Interviewer: The target is a DUF4440 domain-containing protein from Fistulina hepatica, with this sequence: MSSDAAAKWIHTYNDLMNKKDMEKLLEFGILENTVISFMNDEQHGKAAIIARWQENSQHFVSHTTEITHIDVVGKTAYAHGIGKAVLKVDPTNEIIGKSLAVFEFMDDKFELGVSKLVRLSIFTDTFDVFSKILAAKLKA

The starting design is a 74-residue minibinder: SDDDELVDRAVDLLERAIDKIIEDAKSGGLDPDDKRRRVKTLKKAADYAIEAYPDGNRQRLFEIRAGLELYLNS

Computed backbone of the complex, before any changes:
Amino acid sequence: MSSDAAAKWIHTYNDLMNKKDMEKLLEFGILENTVISFMNDEQHGKAAIIARWQENSQHFVSHTTEITHIDVVGKTAYAHGIGKAVLKVDPTNEIIGKSLAVFEFMDDKFELGVSKLVRLSIFTDTFDVFSKILAAKLKA
Amino acid sequence: SDDDELVDRAVDLLERAIDKIIEDAKSGGLDPDDKRRRVKTLKKAADYAIEAYPDGNRQRLFEIRAGLELYLNS
Repeated sequence: MSSDAAAKWIHTYNDLMNKKDMEKLLEFGILENTVISFMNDEQHGKAAIIARWQENSQHFVSHTTEITHIDVVGKTAYAHGIGKAVLKVDPTNEIIGKSLAVFEFMDDKFELGVSKLVRLSIFTDTFDVFSKILAAKLKA
Repeated sequence: SDDDELVDRAVDLLERAIDKIIEDAKSGGLDPDDKRRRVKTLKKAADYAIEAYPDGNRQRLFEIRAGLELYLNS
């Protein structure tokens, strides 16, 4: 069933993301022209996506997402999640927040390692992460 | 909205000014009181931009204000 297949695809992708296995993640779900956006900030293609992930990862001791609900409409899936992040600048505190990831696929088959993303859009509350990073930069 | 461009410009100015404070602190033998005064001035500027552009996408302004406040209260 297509919703079960999409859920399996998205959980597989999320597991690779949580493990920070960027090489396998790119091979699994990303095309040369895939667009990934974080809020309003877009990265076009594999090289830009890799660079942004490396830049962002430098701030975290850990950053994982647990998917809580997936809705599928045609070639689009809406994955709701709970993100848990620990910042290097505030390592004794865990930031917890809701997120939405909108997966736009090239097809509606959701085949593992075959179906790829045209676009992935990530929406989350960045308030605590960004404000704490700024304060730490000012303290240093 | 029409305010979005004005908010984007305010954010750019605030971020450049913050970067300048950080750069000056690294390069020149820090005066902590001057650093705090400059940060307080930027917080006032962020407060003004937040009030001036209510129809804009102000999320980054709120994040900047909060970060400046966290520093000032530390």

Where do they meet?

Designer: Mainly along a target helix, from T126 to K139, with target M39, N40 and D41 nearby. On the binder's third helix, E63 hydrogen-bonds to target T126, A66 rests on target F127, I64 meets target L134, and L70 and Y71 cover the far end. From the first helix, I18 and I22 reach target L134 and K137, and from the second, K35 hydrogen-bonds to the backbone of target L138. All structures and outcomes here come from comparing computed models, not from measurements.

Interviewer: What does A66->Y + L68->E do?

Designer: It is predicted to destabilize the complex greatly. No reliable binding arrangement emerges, so explanations are inferences. Tyrosine may crowd target F127 where alanine fits, and glutamate puts a charge beside target L134 and L138. Either could be responsible.

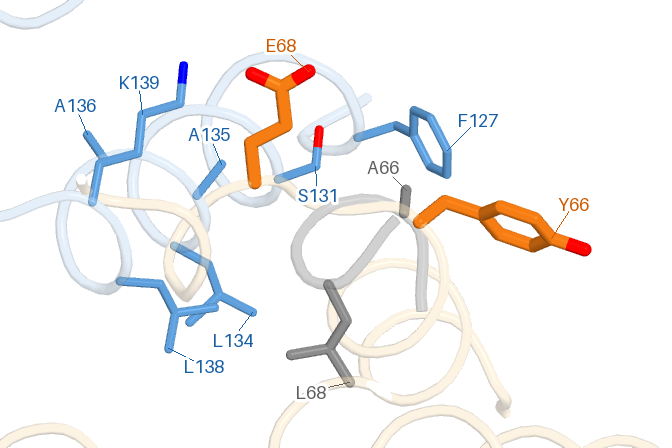
A66->Y + L68->E overlaid on the earlier pose near target F127, L134 and L138, with old side chains gray, new ones orange and target residues blue. These views use one predicted model apiece and draw its polar contacts as dashes; only those that persist from model to model count as bonds in the text.

Interviewer: And F62->A + G67->M?

Designer: The calculation strongly disfavors it and cannot place the binder with confidence. F62 only grazes target F127, while G67 faces target S131, L134, A135 and L138. Methionine may not fit where the helices approach so closely, though losing the ring could also matter.

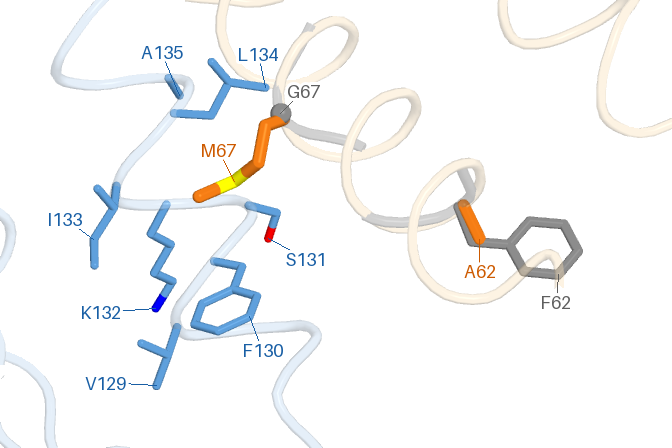
F62->A + G67->M overlaid on the earlier pose, with target F130, S131, L134 and A135.

Interviewer: What about R60->K?

Designer: The prediction hardly changes. Lysine keeps the positive charge and leans on target F130, which arginine only brushes. Binder I64 shifts from target L134 to F130, so contacts are rearranged without clear benefit.

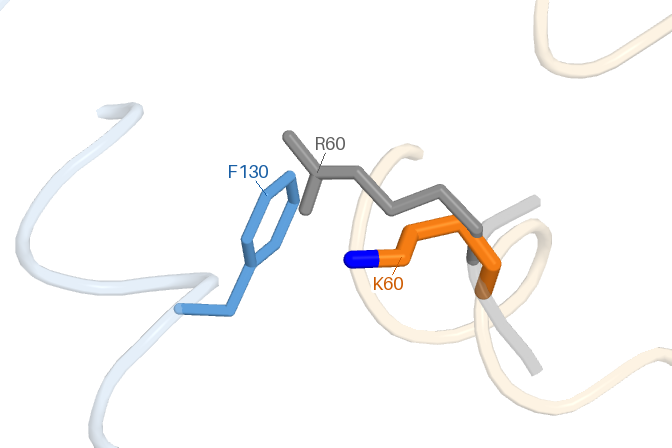
R60->K beside target F130.

Interviewer: How does I21->V + V39->K fare?

Designer: It is a large predicted loss, with no dependable pose. Both binder residues, on the first and second helices, lie at the fringe of target L138. Shrinking one and charging the other may disturb that hydrophobic patch or the binder's own core.

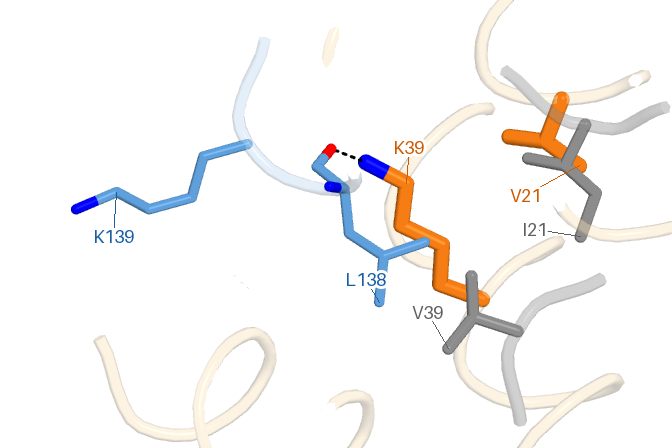
I21->V + V39->K near target L138 and K139.

Interviewer: What happens with E63->D + L70->K?

Designer: That design is predicted to bind far more weakly, and its placement is uncertain. Aspartate shortens the side chain that reaches target T126, F127 and F130. Lysine replaces a leucine lying across target S131, K132 and A135, and might repel K132. This pair alone cannot separate the effects.

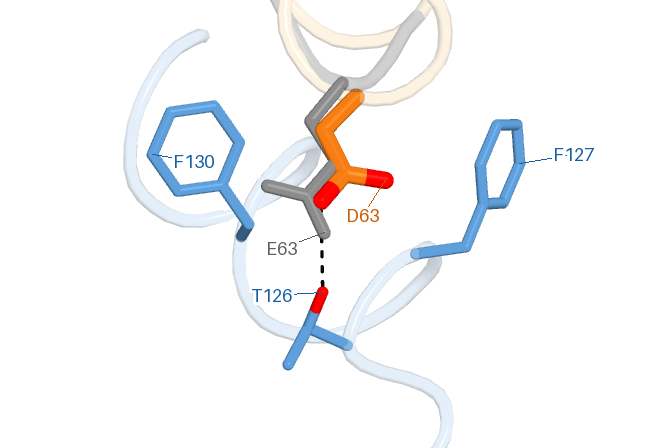
E63->D with target T126, F127 and F130.

Interviewer: And I22->E + L70->H?

Designer: It is heavily disfavored by the calculation, which finds no convincing pose. Glutamate could in principle pair with target K137, but it replaces an isoleucine nestled against that residue, and histidine makes position 70 more polar too. Lost nonpolar contact is a plausible cause.

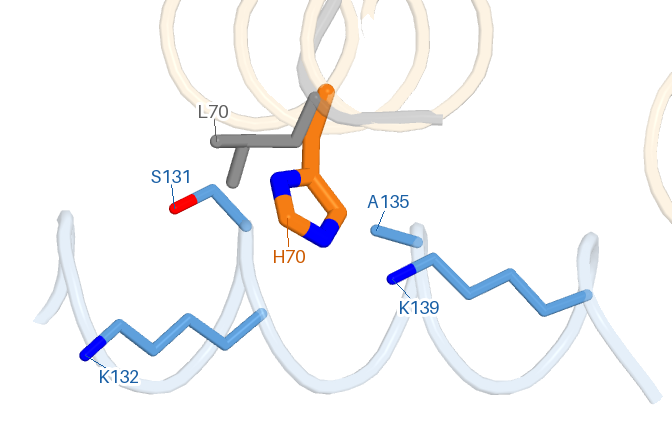
L70->H overlaid on the earlier pose, with target S131, K132 and A135.

Interviewer: What about I22->H + S74->W?

Designer: A clear predicted loss, without a trustworthy pose. Histidine may fit against target K137 less well than isoleucine, and tryptophan adds bulk at the binder's tail, where serine skims target K139. Neither mutation can be singled out.

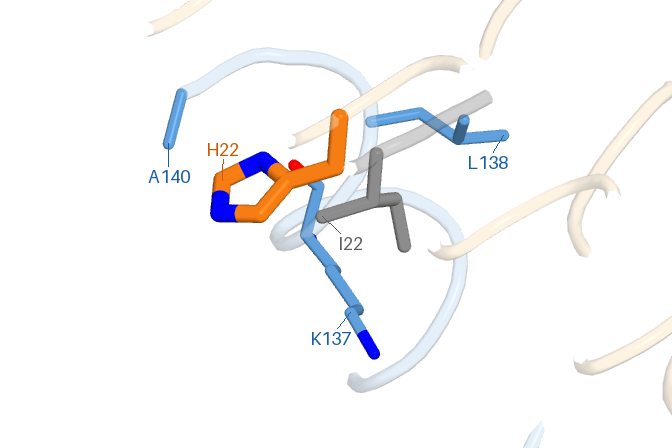
I22->H near target K137, L138 and A140.

Interviewer: What does S74->D do?

Designer: The calculation is essentially indifferent. Aspartate turns that glancing contact into a salt bridge with target K139, but an exposed charge pair on a flexible tail probably adds little. The starting design remains the running best.

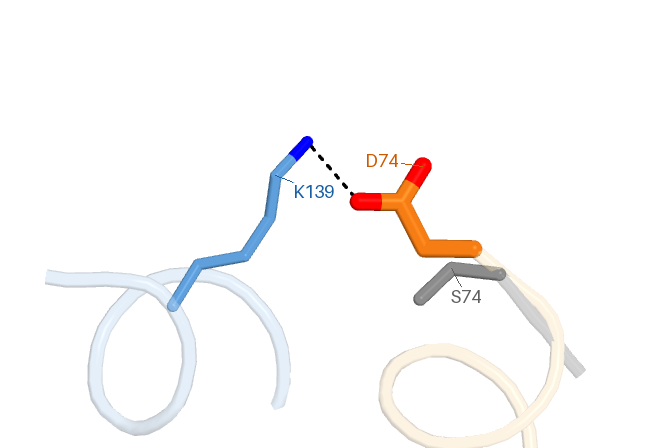
S74->D beside target K139.

Interviewer: And L68->K?

Designer: It is predicted to destabilize the complex severely, leaving no reliable pose. Leucine makes only light contact with target L134 and L138, yet this single mutation is enough. Together with the earlier glutamate design, it suggests that position 68 needs to stay nonpolar, perhaps to support the binder's fold.

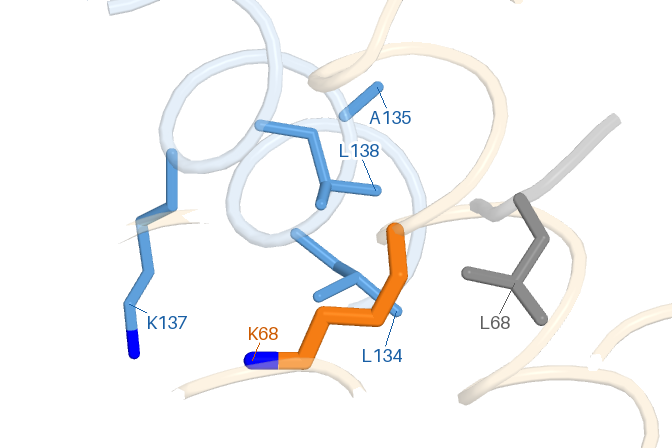
L68->K overlaid on the earlier pose, with target L134, K137 and L138.

Interviewer: How about I22->V + F62->L?

Designer: There is no appreciable predicted gain or loss. Valine still rests against target K137, leucine grazes target F127 as phenylalanine does, and binder D19 gains a salt bridge to K137. Both positions seem to accept a smaller hydrophobic residue.

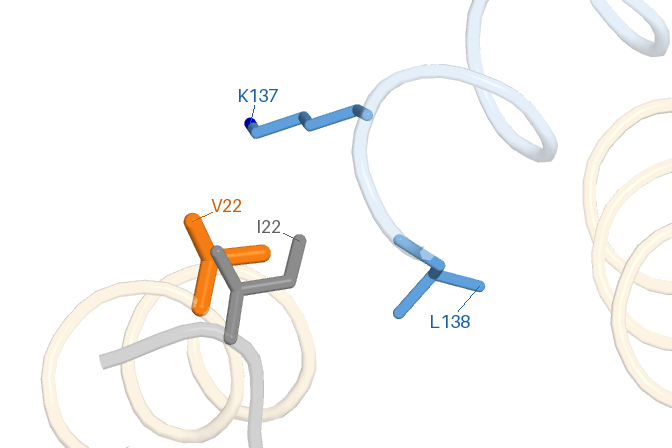
I22->V near target K137 and L138.

Interviewer: What comes of L70->D?

Designer: It is predicted to bind more weakly, and the pose becomes doubtful. A negative charge near target K132 evidently does not replace leucine's coverage of target S131, K132 and A135. With the lysine and histidine designs, this points to a need for nonpolar surface here.

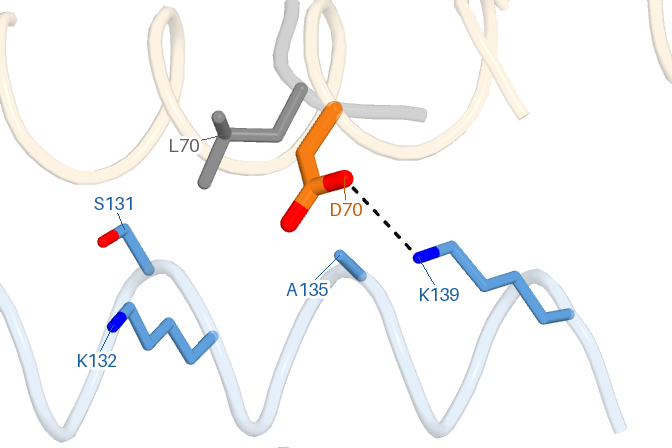
L70->D with target S131, K132 and A135.

Interviewer: And K35->N + F62->K?

Designer: A large predicted loss, with the binder's position unresolved. Asparagine may be too short to keep lysine's hydrogen bond to the backbone of target L138, while position 62 acquires a charge near target F127. Their shares are unknown.

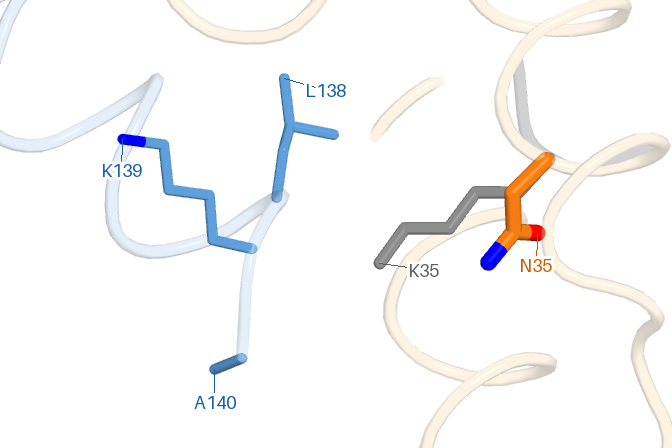
K35->N near target L138, K139 and A140.

Interviewer: What about E63->D + A66->G?

Designer: This is favored by the calculation and becomes the running best. Aspartate keeps the hydrogen bond to target T126 and the contact with F130, and exchanges packing against target F127 for a hydrogen bond to its backbone. Glycine only skims target F127 and S131. Smaller side chains may let the helices settle closer, though neither mutation is isolated. It also suggests that L70->K was the main problem in the earlier pairing with E63->D.

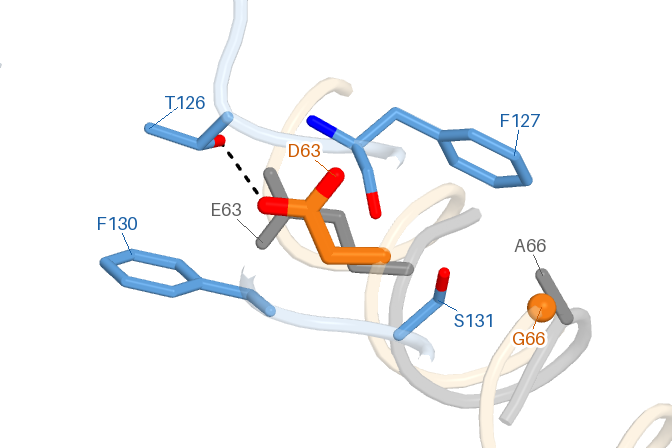
E63->D + A66->G with target T126, F127, F130 and S131.

Interviewer: On that background, what does Q59->Y do?

Designer: It is predicted to bind much more tightly, and is carried forward. Glutamine, near the start of the third helix, hydrogen-bonds to target D125. Tyrosine gives that up and lies against target M39, while binder I64 gains contact with target F130. Covering methionine with an aromatic ring is probably worth more than the polar bond.

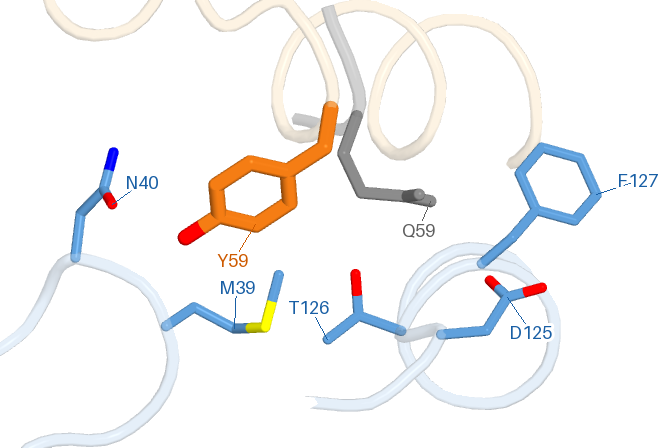
Q59->Y with target M39, N40 and D125.

Interviewer: And K35->I + G67->F?

Designer: The calculation strongly disfavors it against the running best, and no credible pose remains. Isoleucine's side chain cannot hydrogen-bond to the backbone of target L138, and phenylalanine probably collides with the target helix around S131 and L134. That echoes the methionine design, but both carry a second mutation.

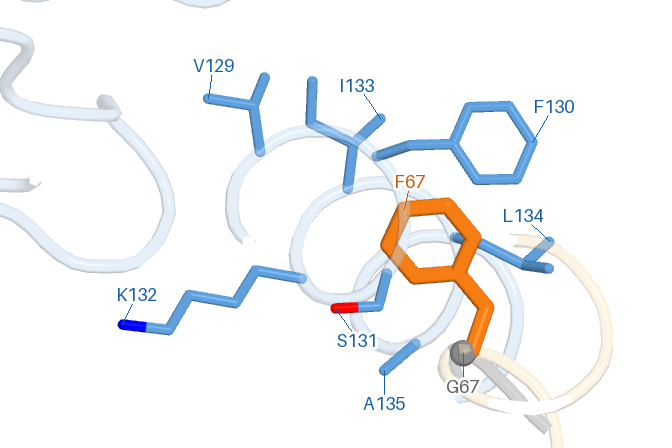
G67->F overlaid on the earlier pose, with target F130, S131, L134 and A135.

Interviewer: What about N57->D + R60->K?

Designer: It is predicted to stabilize the complex, and both mutations are kept. In the loop before the third helix, asparagine only brushes target N40, whereas aspartate hydrogen-bonds to it. Arginine has no consistent partner here, but lysine forms a salt bridge with target D41, and binder Y59 now also touches N40. R60->K alone is neutral in the starting design, so the predicted gain may come from D57, or from lysine's new surroundings.

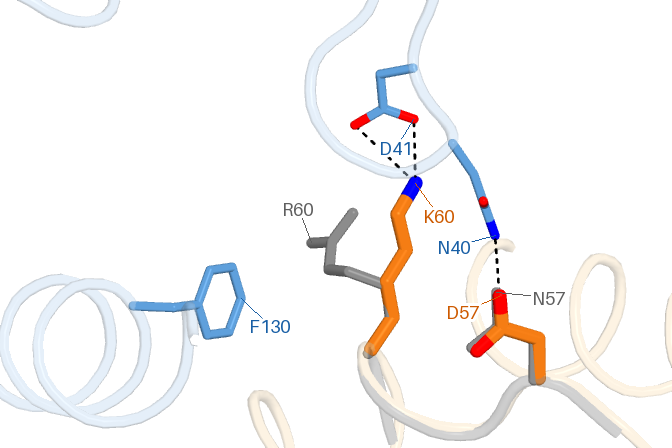
N57->D + R60->K with target N40, D41 and F130.

Interviewer: Which design is best overall?

Designer: That one, carrying N57->D + Q59->Y + R60->K + E63->D + A66->G. It is a large predicted gain over the start, with a confidently modelled interface. Its sequence is: SDDDELVDRAVDLLERAIDKIIEDAKSGGLDPDDKRRRVKTLKKAADYAIEAYPDGDRYKLFDIRGGLELYLNS

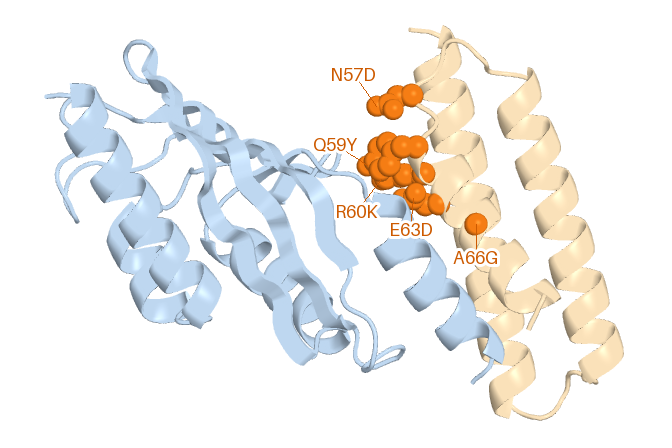
The final complex, with the target pale blue, the binder pale orange and side chains that differ from the start as orange spheres.

Interviewer: So what does this target want from a binder?

Designer: The predictions favor nonpolar coverage of the target helix, from binder I18, I22, I64, L70 and Y71, with L68 in support. They favor keeping the hydrogen bonds from K35 to the backbone of target L138 and from an acidic residue at 63 to target T126. They also reward reaching target M39, N40 and D41, most clearly with tyrosine at 59, flanked by D57 and K60.

They argue against charge at binder positions 68 and 70. More tentatively, since the evidence comes from paired mutations, they disfavor bulk at 66 and 67 and polar residues at 22. An extra salt bridge at the binder's tail brings no predicted benefit.